# Side-chain swaps in an antibody Fv against a tRNA-binding domain

The target is the tRNA-binding domain of the phenylalanine--tRNA ligase beta subunit from Pseudomonas aeruginosa.

Target sequence (residues unprefixed): AGAFSGVVVGEVLSTEQHPDADKLRVCQVSNGSETFQVVCGAPNVRAGLKIPFAMIGAELPDDFKIKKAKLRGVESFGMLCSAKELQISEENAGLLELPADAPVGQDVR

Starting Fv (heavy chain H:, light chain L:, each numbered sequentially): VH: QVQLVQSGAEVKKPGASVKVSCKASGYTFTDPVINWMRQAPGQGLEWMGWIDEEFDMLTYADKFQGRVTFTLDTSISTAYMELSRLRSDDTAVYYCARAGEEDLEGGLAYWGQGTLVTVSS VL: DVVMTQSPLSLPVTLGQPASISCRSSQSLLDFRGEYLLHWYLQKPGQSPQLLIYLASERYSGVPDRFSGSGSGTDFTLKISRVEAEDVGVYYCMQSLKEPRTFGQGTKLEIK

Predicted complex (target, then binder):
């Protein structure tokens, strides 16, 4: 069992440049039933991508609770995760890309 | 303009409890998370934890776990911190604070005026 | 817990001269999104702390431009280009990357 909870397969529906931060993108992310705004700094985020989506209230390794954030004036309702953040591997160059057929909304564990 | 107004100073005996209030004035909460800090006389600042009623989440710093309770009454825009089984080394000014509008992961932009709690035998 | 270490702890300064305060953390304050979660506060005598700098280098609204922050990783600096009488007080750094959030010990700035 993984050391995390509250993480589901998400799908990035769209991304836009963050208005006040060159390295951040404002993303619309589906969990299969709702769409959430999520601010992401990963270089590989793009529309159509399936990723681990840690929703508000998710618990990540090392007692890291996912809270609502506001990043340079833009609200973020969760976090898109790398493999390292989930402690699945040491890979941390970008988001963990899930298979294109990953079932949106399913618990990632 | 958001302001945080705290309840007045308290004098308590060891073993008692204290409940400090923190009322937002101005308007709409733009950041639902309230942080609590304290500062013993002549000492630095110490973080006690935070509460987020919107998502029903909170954290107490381990040092205070079991003695502190945070609550929030959104109908009157007021947060509360209750500290029980008081000791003389709980004498401090207690502050509520919240982040600014631009970054919830950033610094604490709005602070209450502080509430002195004196615990003496 | 992340330990925040400030130096100097006492800083007497002549009016109009520059001042510099160091803050060192026991681990990197870089978050996943590339921000350093390090913030600076001034507590003037008898007052609550007030935010000066957030995210290591961003000046909070209304803070004079003589205040600047810099640094990365574990080493951060607050600079005041020309100290004014109103700058007297205790300066604190704070990290918000890890819980518990932790403060430096404070640096008391005084006019000599």
């Amino acid at each position: 069992a993984g050391a995390f909870s509250g993480v589901v397969v998400g799908e990035v529906l769209s991304t836009e440049q963050h208005p006040d931060a060159d390295k951040l993108r404002v993303c619309q992310v589906s969990n299969g039933s709702e769409t959430f705004q999520v601010v992401c700094g990963a270089p590989n985020v793009r529309a159509g991508l399936k990723i681990p989506f840690a929703m508000i209230g998710a618990e990540l390794p090392d007692d890291f609770k996912i809270k609502k954030a506001k990043l340079r004036g833009v609200e973020s309702f969760g976090m898109l995760c790398s493999a390292k953040e989930l402690q699945i591997s040491e890979e941390n160059a970008g988001l963990l890309e899930l298979p294109a057929d990953a079932p949106v909304g399913q618990d990632v564990r | 303009q958001v302001q945080l107004v705290q309840s007045g100073a308290e004098v308590k005996k060891p073993g008692a409890s204290v409940k400090v209030s923190c009322k937002a004035s101005g308007y709409t909460f733009t950041d639902p998370v309230i942080n609590w800090m304290r500062q013993a006389p002549g000492q630095g600042l110490e973080w006690m934890g935070w509460i987020d009623e919107e998502f029903d989440m909170l954290t107490y710093a381990d040092k205070f776990q079991g003695r502190v309770t945070f609550t929030l009454d959104t109908s009157i825009s007021t947060a509360y911190m209750e500290l029980s089984r008081l000791r003389s080394d709980d004498t401090a000014v207690y502050y509520c604070a919240r982040a600014g509008e631009e970054d919830l992961e950033g610094g604490l932009a709005y602070w209450g005026q502080g509430t002195l709690v004196t615990v003496s035998s | 817990d992340v330990v925040m270490t400030q130096s100097p702890l006492s800083l007497p300064v002549t009016l109009g001269q520059p001042a510099s305060i160091s803050c060192r953390s026991s681990q990197s304050l870089l978050d996943f999104r590339g921000e350093y979660l390090l913030h600076w506060y001034l507590q003037k005598p008898g007052q609550s702390p007030q935010l000066l700098i957030y995210l290591a280098s961003e000046r909070y609204s209304g803070v004079p431009d003589r205040f600047s922050g810099s640094g990365s990783g574990t080493d951060f600096t607050l600079k005041i280009s020309r100290v004014e009488a109103e700058d007297v007080g205790v300066y604190y750094c704070m990290q918000s990357l890890k819980e518990p959030r932790t403060f430096g010990q404070g640096t008391k700035l005084e006019i000599k």

All structures and binding outcomes here are computed predictions, not measurements.

## 1. L:p.Phe32Ile

This CDR-L1 swap gives a poorer predicted binder. L:Phe32 rests against the target's Met79, whereas the mutant cannot be placed reliably. The smaller side chain may give too little support in this setting, though that is only an inference. The starting design remains the baseline.

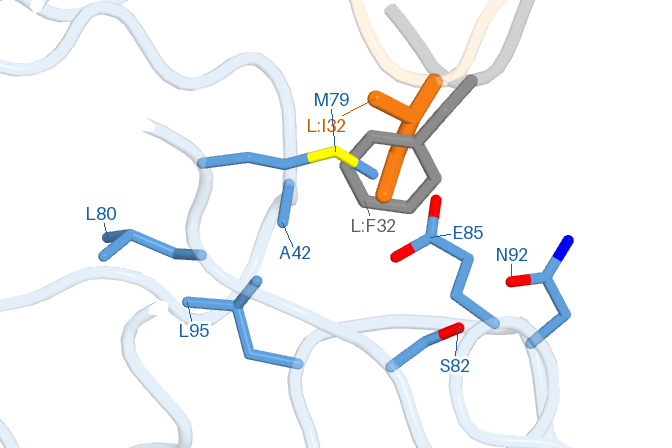
L:p.Phe32Ile, with the old side chain gray, the new one orange, and target residues including Met79, Leu80 and Glu85 blue. Dashes in these pictures mark polar contacts in a single prediction; only those that persist from model to model count as bonds in the text.

## 2. H:p.Val33Glu

Glutamate at this CDR-H1 position is expected to reduce affinity sharply. H:Val33 has no consistent contact with the target, and the mutant's pose is uncertain, so contacts don't explain the result. One possibility is that a charge here disturbs the antibody's own loop packing.

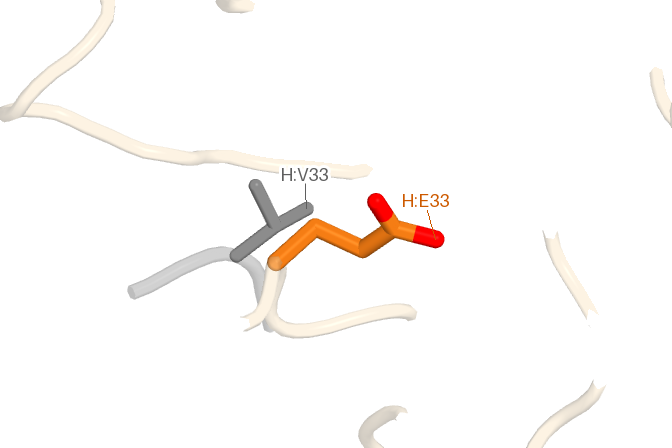
H:p.Val33Glu, with the old binder superimposed on the new pose and no target residue near enough to draw.

## 3. H:p.Glu105Tyr

The modelled interface deteriorates badly with tyrosine at this CDR-H3 site. H:Glu105 only grazes target residues Lys67, Ala69, Lys70 and Leu71, and the mutant yields no trustworthy complex. An acid plausibly suits this lysine-rich stretch, and a bulky ring may not fit.

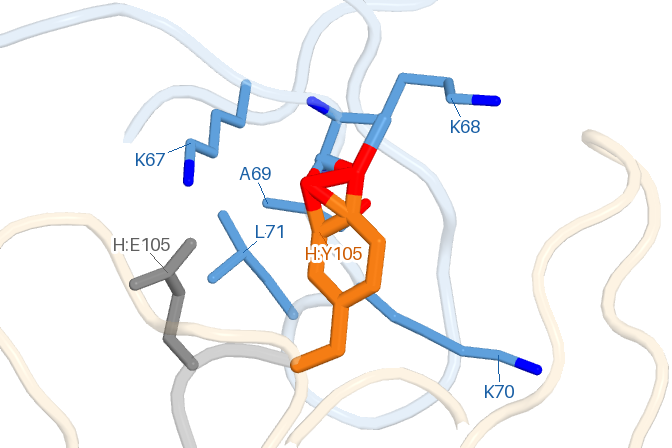
H:p.Glu105Tyr beside the target stretch from Lys67 to Leu71.

## 4. H:p.Phe55Val

Valine here in CDR-H2 makes a far poorer predicted binder. H:Phe55 lies against the target's Ile56, Lys68 and Phe77. The mutant's placement is unreliable, but valine is probably too short to cover the surface that the ring spans.

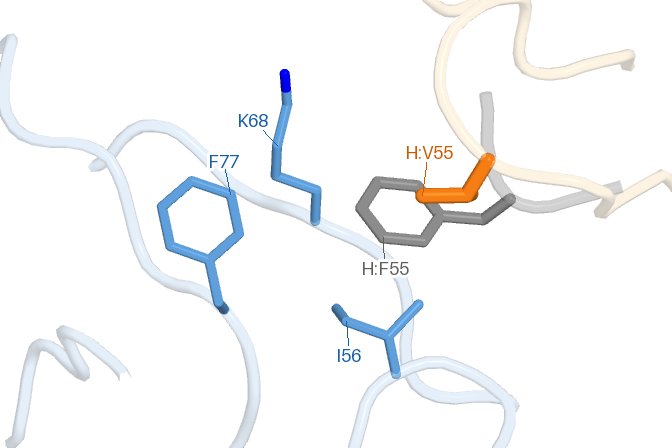
H:p.Phe55Val with target residues Ile56, Lys68 and Phe77.

## 5. H:p.Leu58Ser

Predicted binding is essentially unchanged by this CDR-H2 swap. Both residues hydrogen-bond to the target's Lys65 through their backbone, which likely explains why the side chain matters little. Elsewhere, H:Thr30 gains a hydrogen bond to target Glu75, and H:Glu105 engages target Lys67 and Leu71, without net benefit. The baseline keeps leucine.

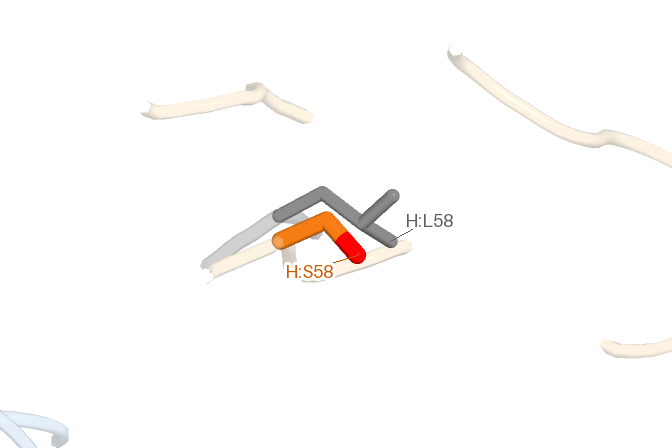
H:p.Leu58Ser, with no target residue close enough to show.

## 6. H:p.Glu101Gln

Replacing this CDR-H3 acid with its amide is expected to reduce affinity. H:Glu101 makes a backbone hydrogen bond to the target's Lys70. Glutamine could in principle do the same, but the mutant has no dependable pose to check. Since the shapes are similar, lost attraction to the lysine is a reasonable guess.

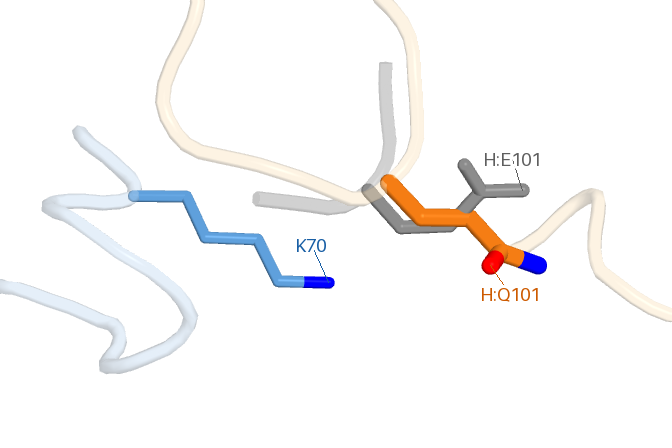
H:p.Glu101Gln next to target Lys70.

## 7. L:p.Arg33Tyr

The modelled interface improves with tyrosine at this CDR-L1 site. Arginine packs only against the target's Leu71, while tyrosine also reaches Leu24 and Val39. Neighbouring L:Phe32 picks up target Phe64 too. A neutral ring seems to suit this hydrophobic patch better than a charged side chain, and the swap enters the baseline.

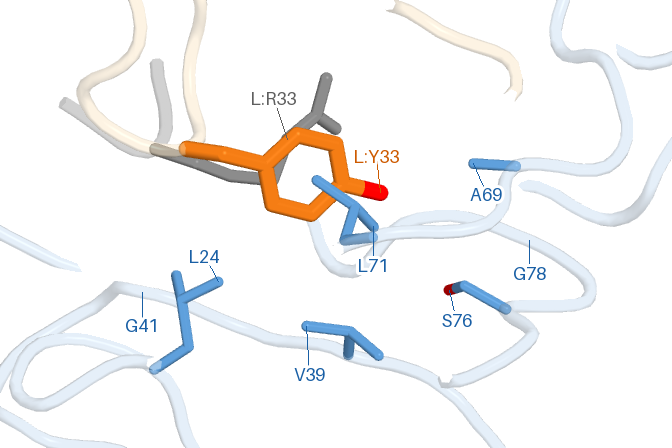
L:p.Arg33Tyr among target residues including Leu24, Val39 and Leu71.

## 8. L:p.Phe32Leu

With leucine next door, the Fv is neither a better nor a poorer predicted binder. Leucine keeps phenylalanine's packing against target Phe64, Met79 and Glu85, suggesting that aromaticity is dispensable here. H:Asp103 loses its hydrogen bond to the backbone of target Arg72. The swap is not carried forward.

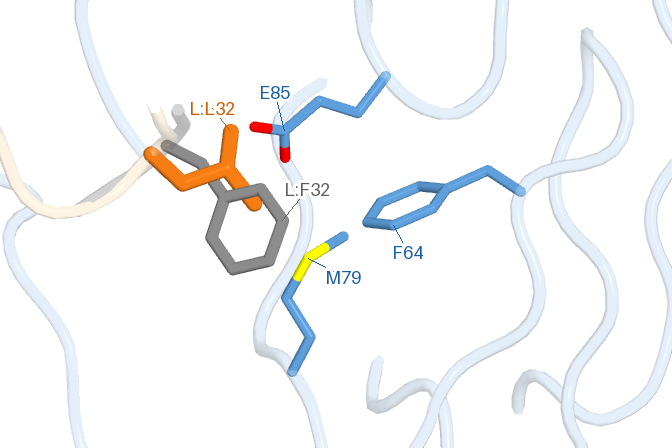
L:p.Phe32Leu with target residues Phe64, Met79 and Glu85.

## 9. H:p.Phe55Tyr

Adding a hydroxyl to this CDR-H2 ring leaves expected affinity about level. Tyrosine keeps target Ile56 but lets go of Lys68 and Phe77, and the H:Asp103 bond to target Arg72 is lost. New packing, H:Pro32 on target Lys68 and H:Trp50 on target Lys65, may compensate. Given the valine result, a large ring seems to matter. Phenylalanine stays.

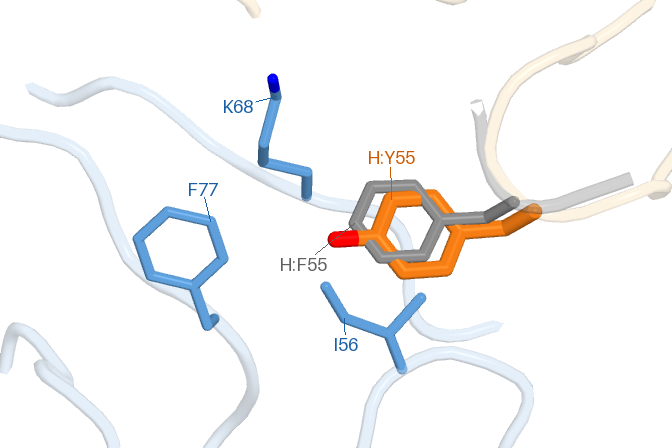
H:p.Phe55Tyr alongside target Ile56, Lys68 and Phe77.

## 10. L:p.Phe32Ile

On the baseline carrying L:Tyr33, the swap from mutant 1 gives a better predicted binder. Isoleucine keeps target Met79 and gives up Phe64 and Glu85, so the contacts alone don't account for the gain. The two backgrounds differ only at light-chain position 33, so perhaps the branched side chain fits well only once tyrosine anchors the loop. Isoleucine joins the baseline.

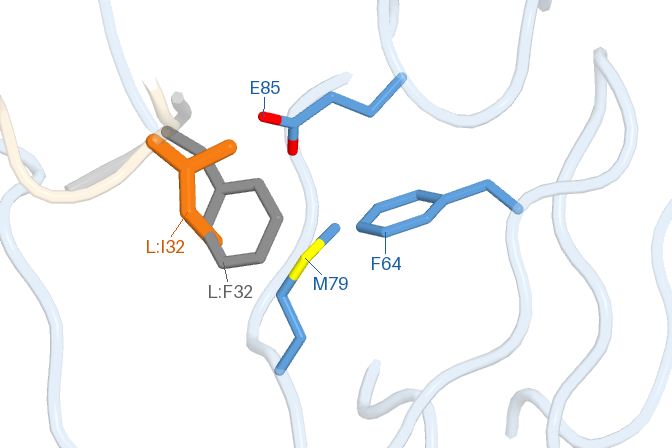
L:p.Phe32Ile near target Phe64, Met79 and Glu85.

## 11. L:p.Glu99Trp

Tryptophan in this CDR-L3 position is expected to reduce affinity. Glutamate sits at the edge of the target's Lys67, whereas tryptophan leans on Lys65. H:Met57 loses its packing on both lysines, and L:Glu58 its salt bridge to target Arg72. The large ring may crowd out the methionine, a cost that new contacts from H:Thr30 and H:Glu105 apparently don't repay. Glutamate is retained.

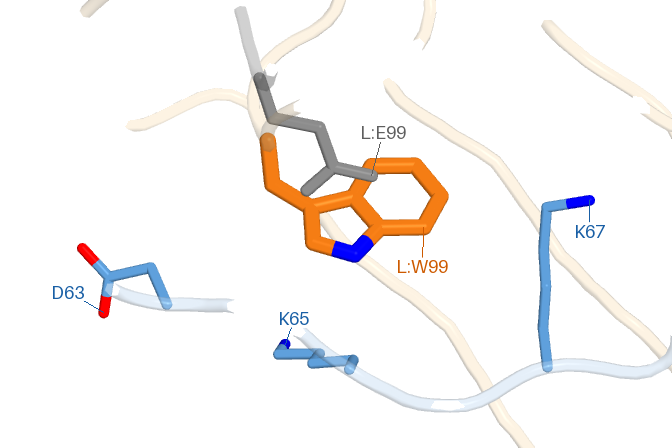
L:p.Glu99Trp with target residues Asp63, Lys65 and Lys67.

## 12. H:p.Pro32Tyr

This CDR-H1 swap is expected to enhance affinity. Proline makes no lasting target contact, and tyrosine just brushes the target's Lys70. Meanwhile H:Glu54 gains packing on target Lys68, and H:Met57 slips off target Lys67. Such small shifts explain little, and replacing a rigid proline may simply let the loop settle differently. The baseline takes the tyrosine.

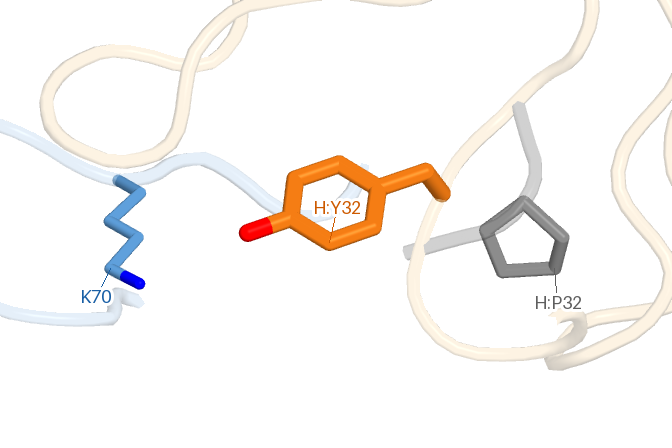
H:p.Pro32Tyr beside target Lys70.

## 13. H:p.Glu102Gly

With glycine at this CDR-H3 position, the modelled interface deteriorates. Main-chain pairing with target Arg72 and Gly73 survives, but glutamate's additional hydrogen bond to the Gly73 backbone disappears, and L:Tyr33 loses target Leu24. Glycine's flexibility may also loosen the loop. The swap is dropped.

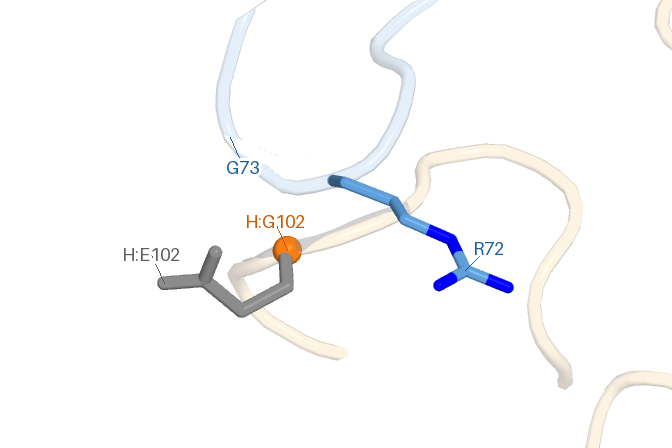
H:p.Glu102Gly with target Arg72 and Gly73.

## 14. L:p.Tyr33Phe

Removing this CDR-L1 hydroxyl gives a slightly poorer predicted binder. Phenylalanine covers the same target residues, Leu24, Val39 and Leu71, while the backbones of H:Asp31 and H:Leu58 gain hydrogen bonds to target Lys68 and Lys65, respectively. The ring appears to do most of the work, and the contacts don't show why the hydroxyl helps. Tyrosine stays.

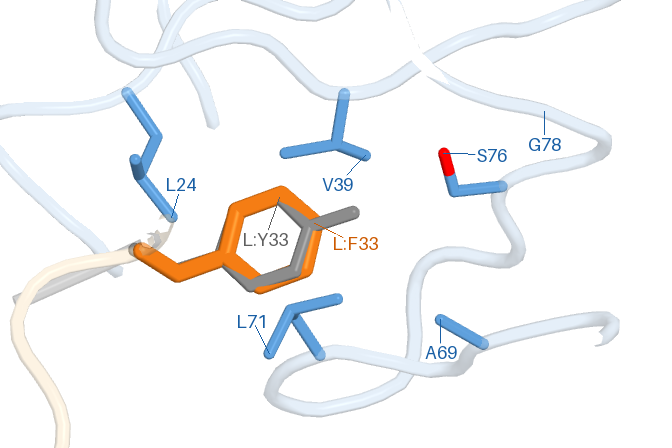
L:p.Tyr33Phe facing target residues including Leu24, Val39 and Leu71.

## 15. L:p.Tyr33Lys

Lysine at the same site is expected to reduce affinity greatly. Like the original arginine, it packs against target Leu71 but misses Leu24 and Val39. H:Glu105 also loses its salt bridge to target Lys67, and new heavy-chain hydrogen bonds to target Lys65 and Lys68 don't make up the difference. Both cations trail both rings, which points to a hydrophobic preference. The baseline is unchanged.

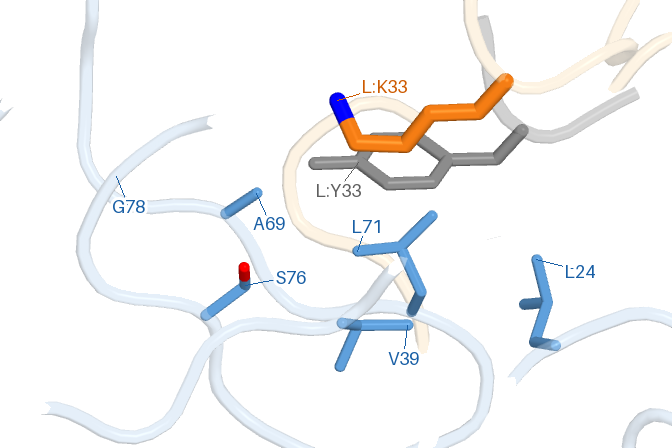
L:p.Tyr33Lys with target residues including Leu24, Val39 and Leu71.

## 16. L:p.Arg101Tyr

Tyrosine at this CDR-L3 position makes a better predicted binder. Arginine holds a positive charge close to the target's Lys67, whereas tyrosine hydrogen-bonds to that lysine. H:Leu58 and H:Thr59 gain hydrogen bonds to target Lys65, and H:Glu105 settles against target Ala69. Both H:Glu105 and L:Glu99 lose salt bridges to Lys67, so relieved repulsion and the new contacts presumably outweigh them. The swap is kept.

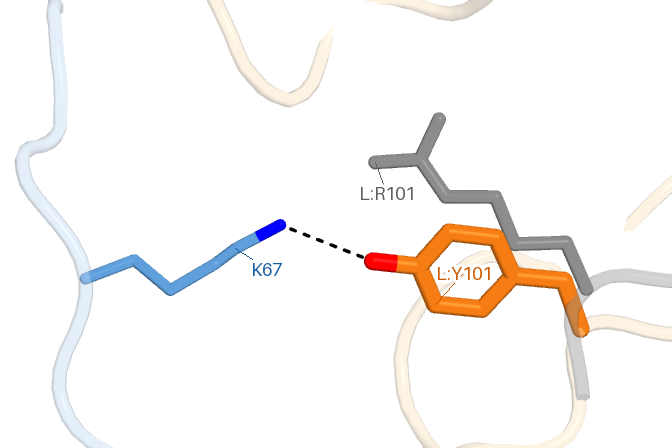
L:p.Arg101Tyr next to target Lys67.

## The resulting design and what the target favors

The best design overall is mutant 16, which carries H:p.Pro32Tyr + L:p.Phe32Ile + L:p.Arg33Tyr + L:p.Arg101Tyr. It is a far better predicted binder than the start, with a confidently modelled interface.

Final sequence: VH: QVQLVQSGAEVKKPGASVKVSCKASGYTFTDYVINWMRQAPGQGLEWMGWIDEEFDMLTYADKFQGRVTFTLDTSISTAYMELSRLRSDDTAVYYCARAGEEDLEGGLAYWGQGTLVTVSS VL: DVVMTQSPLSLPVTLGQPASISCRSSQSLLDIYGEYLLHWYLQKPGQSPQLLIYLASERYSGVPDRFSGSGSGTDFTLKISRVEAEDVGVYYCMQSLKEPYTFGQGTKLEIK

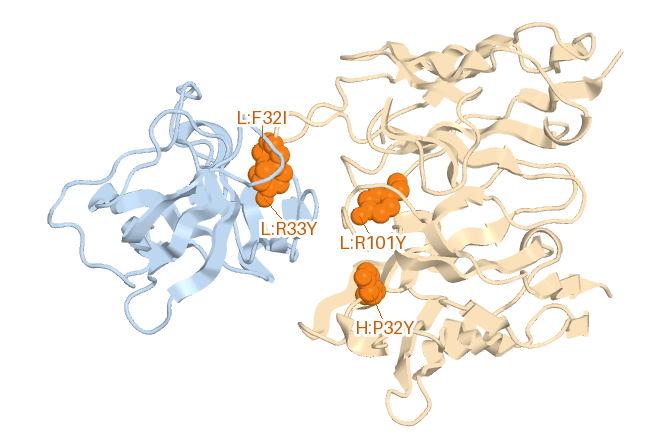
The whole final complex, with the target pale blue, the binder pale orange and side chains that differ from the start as orange spheres.

The predictions favor aromatic rings on two target patches: tyrosine at L:33 over Leu24, Val39 and Leu71, and phenylalanine or tyrosine at H:55 against Ile56. Isoleucine at L:32, on target Met79, is favored beside L:Tyr33 but not beside L:Arg33. Tyrosine is also preferred to proline at H:32.

Along the target's basic stretch from Lys65 to Arg72, the models favor acids and neutral hydrogen-bond partners. H:Glu54 pairs with Lys68, L:Glu35 with Arg72, and L:Tyr101 with Lys67, while H:Trp50 and H:Met57 pack against Lys67 and Lys65. In CDR-H3, H:Glu102 and H:Leu104 hold the target's backbone, and glutamate outperforms the alternative tried at each of H:101, H:102 and H:105.

The predictions argue against positive charge at L:33 or L:101, glutamate at H:33, a small side chain at H:55, glycine at H:102, and bulky rings at H:105 or L:99.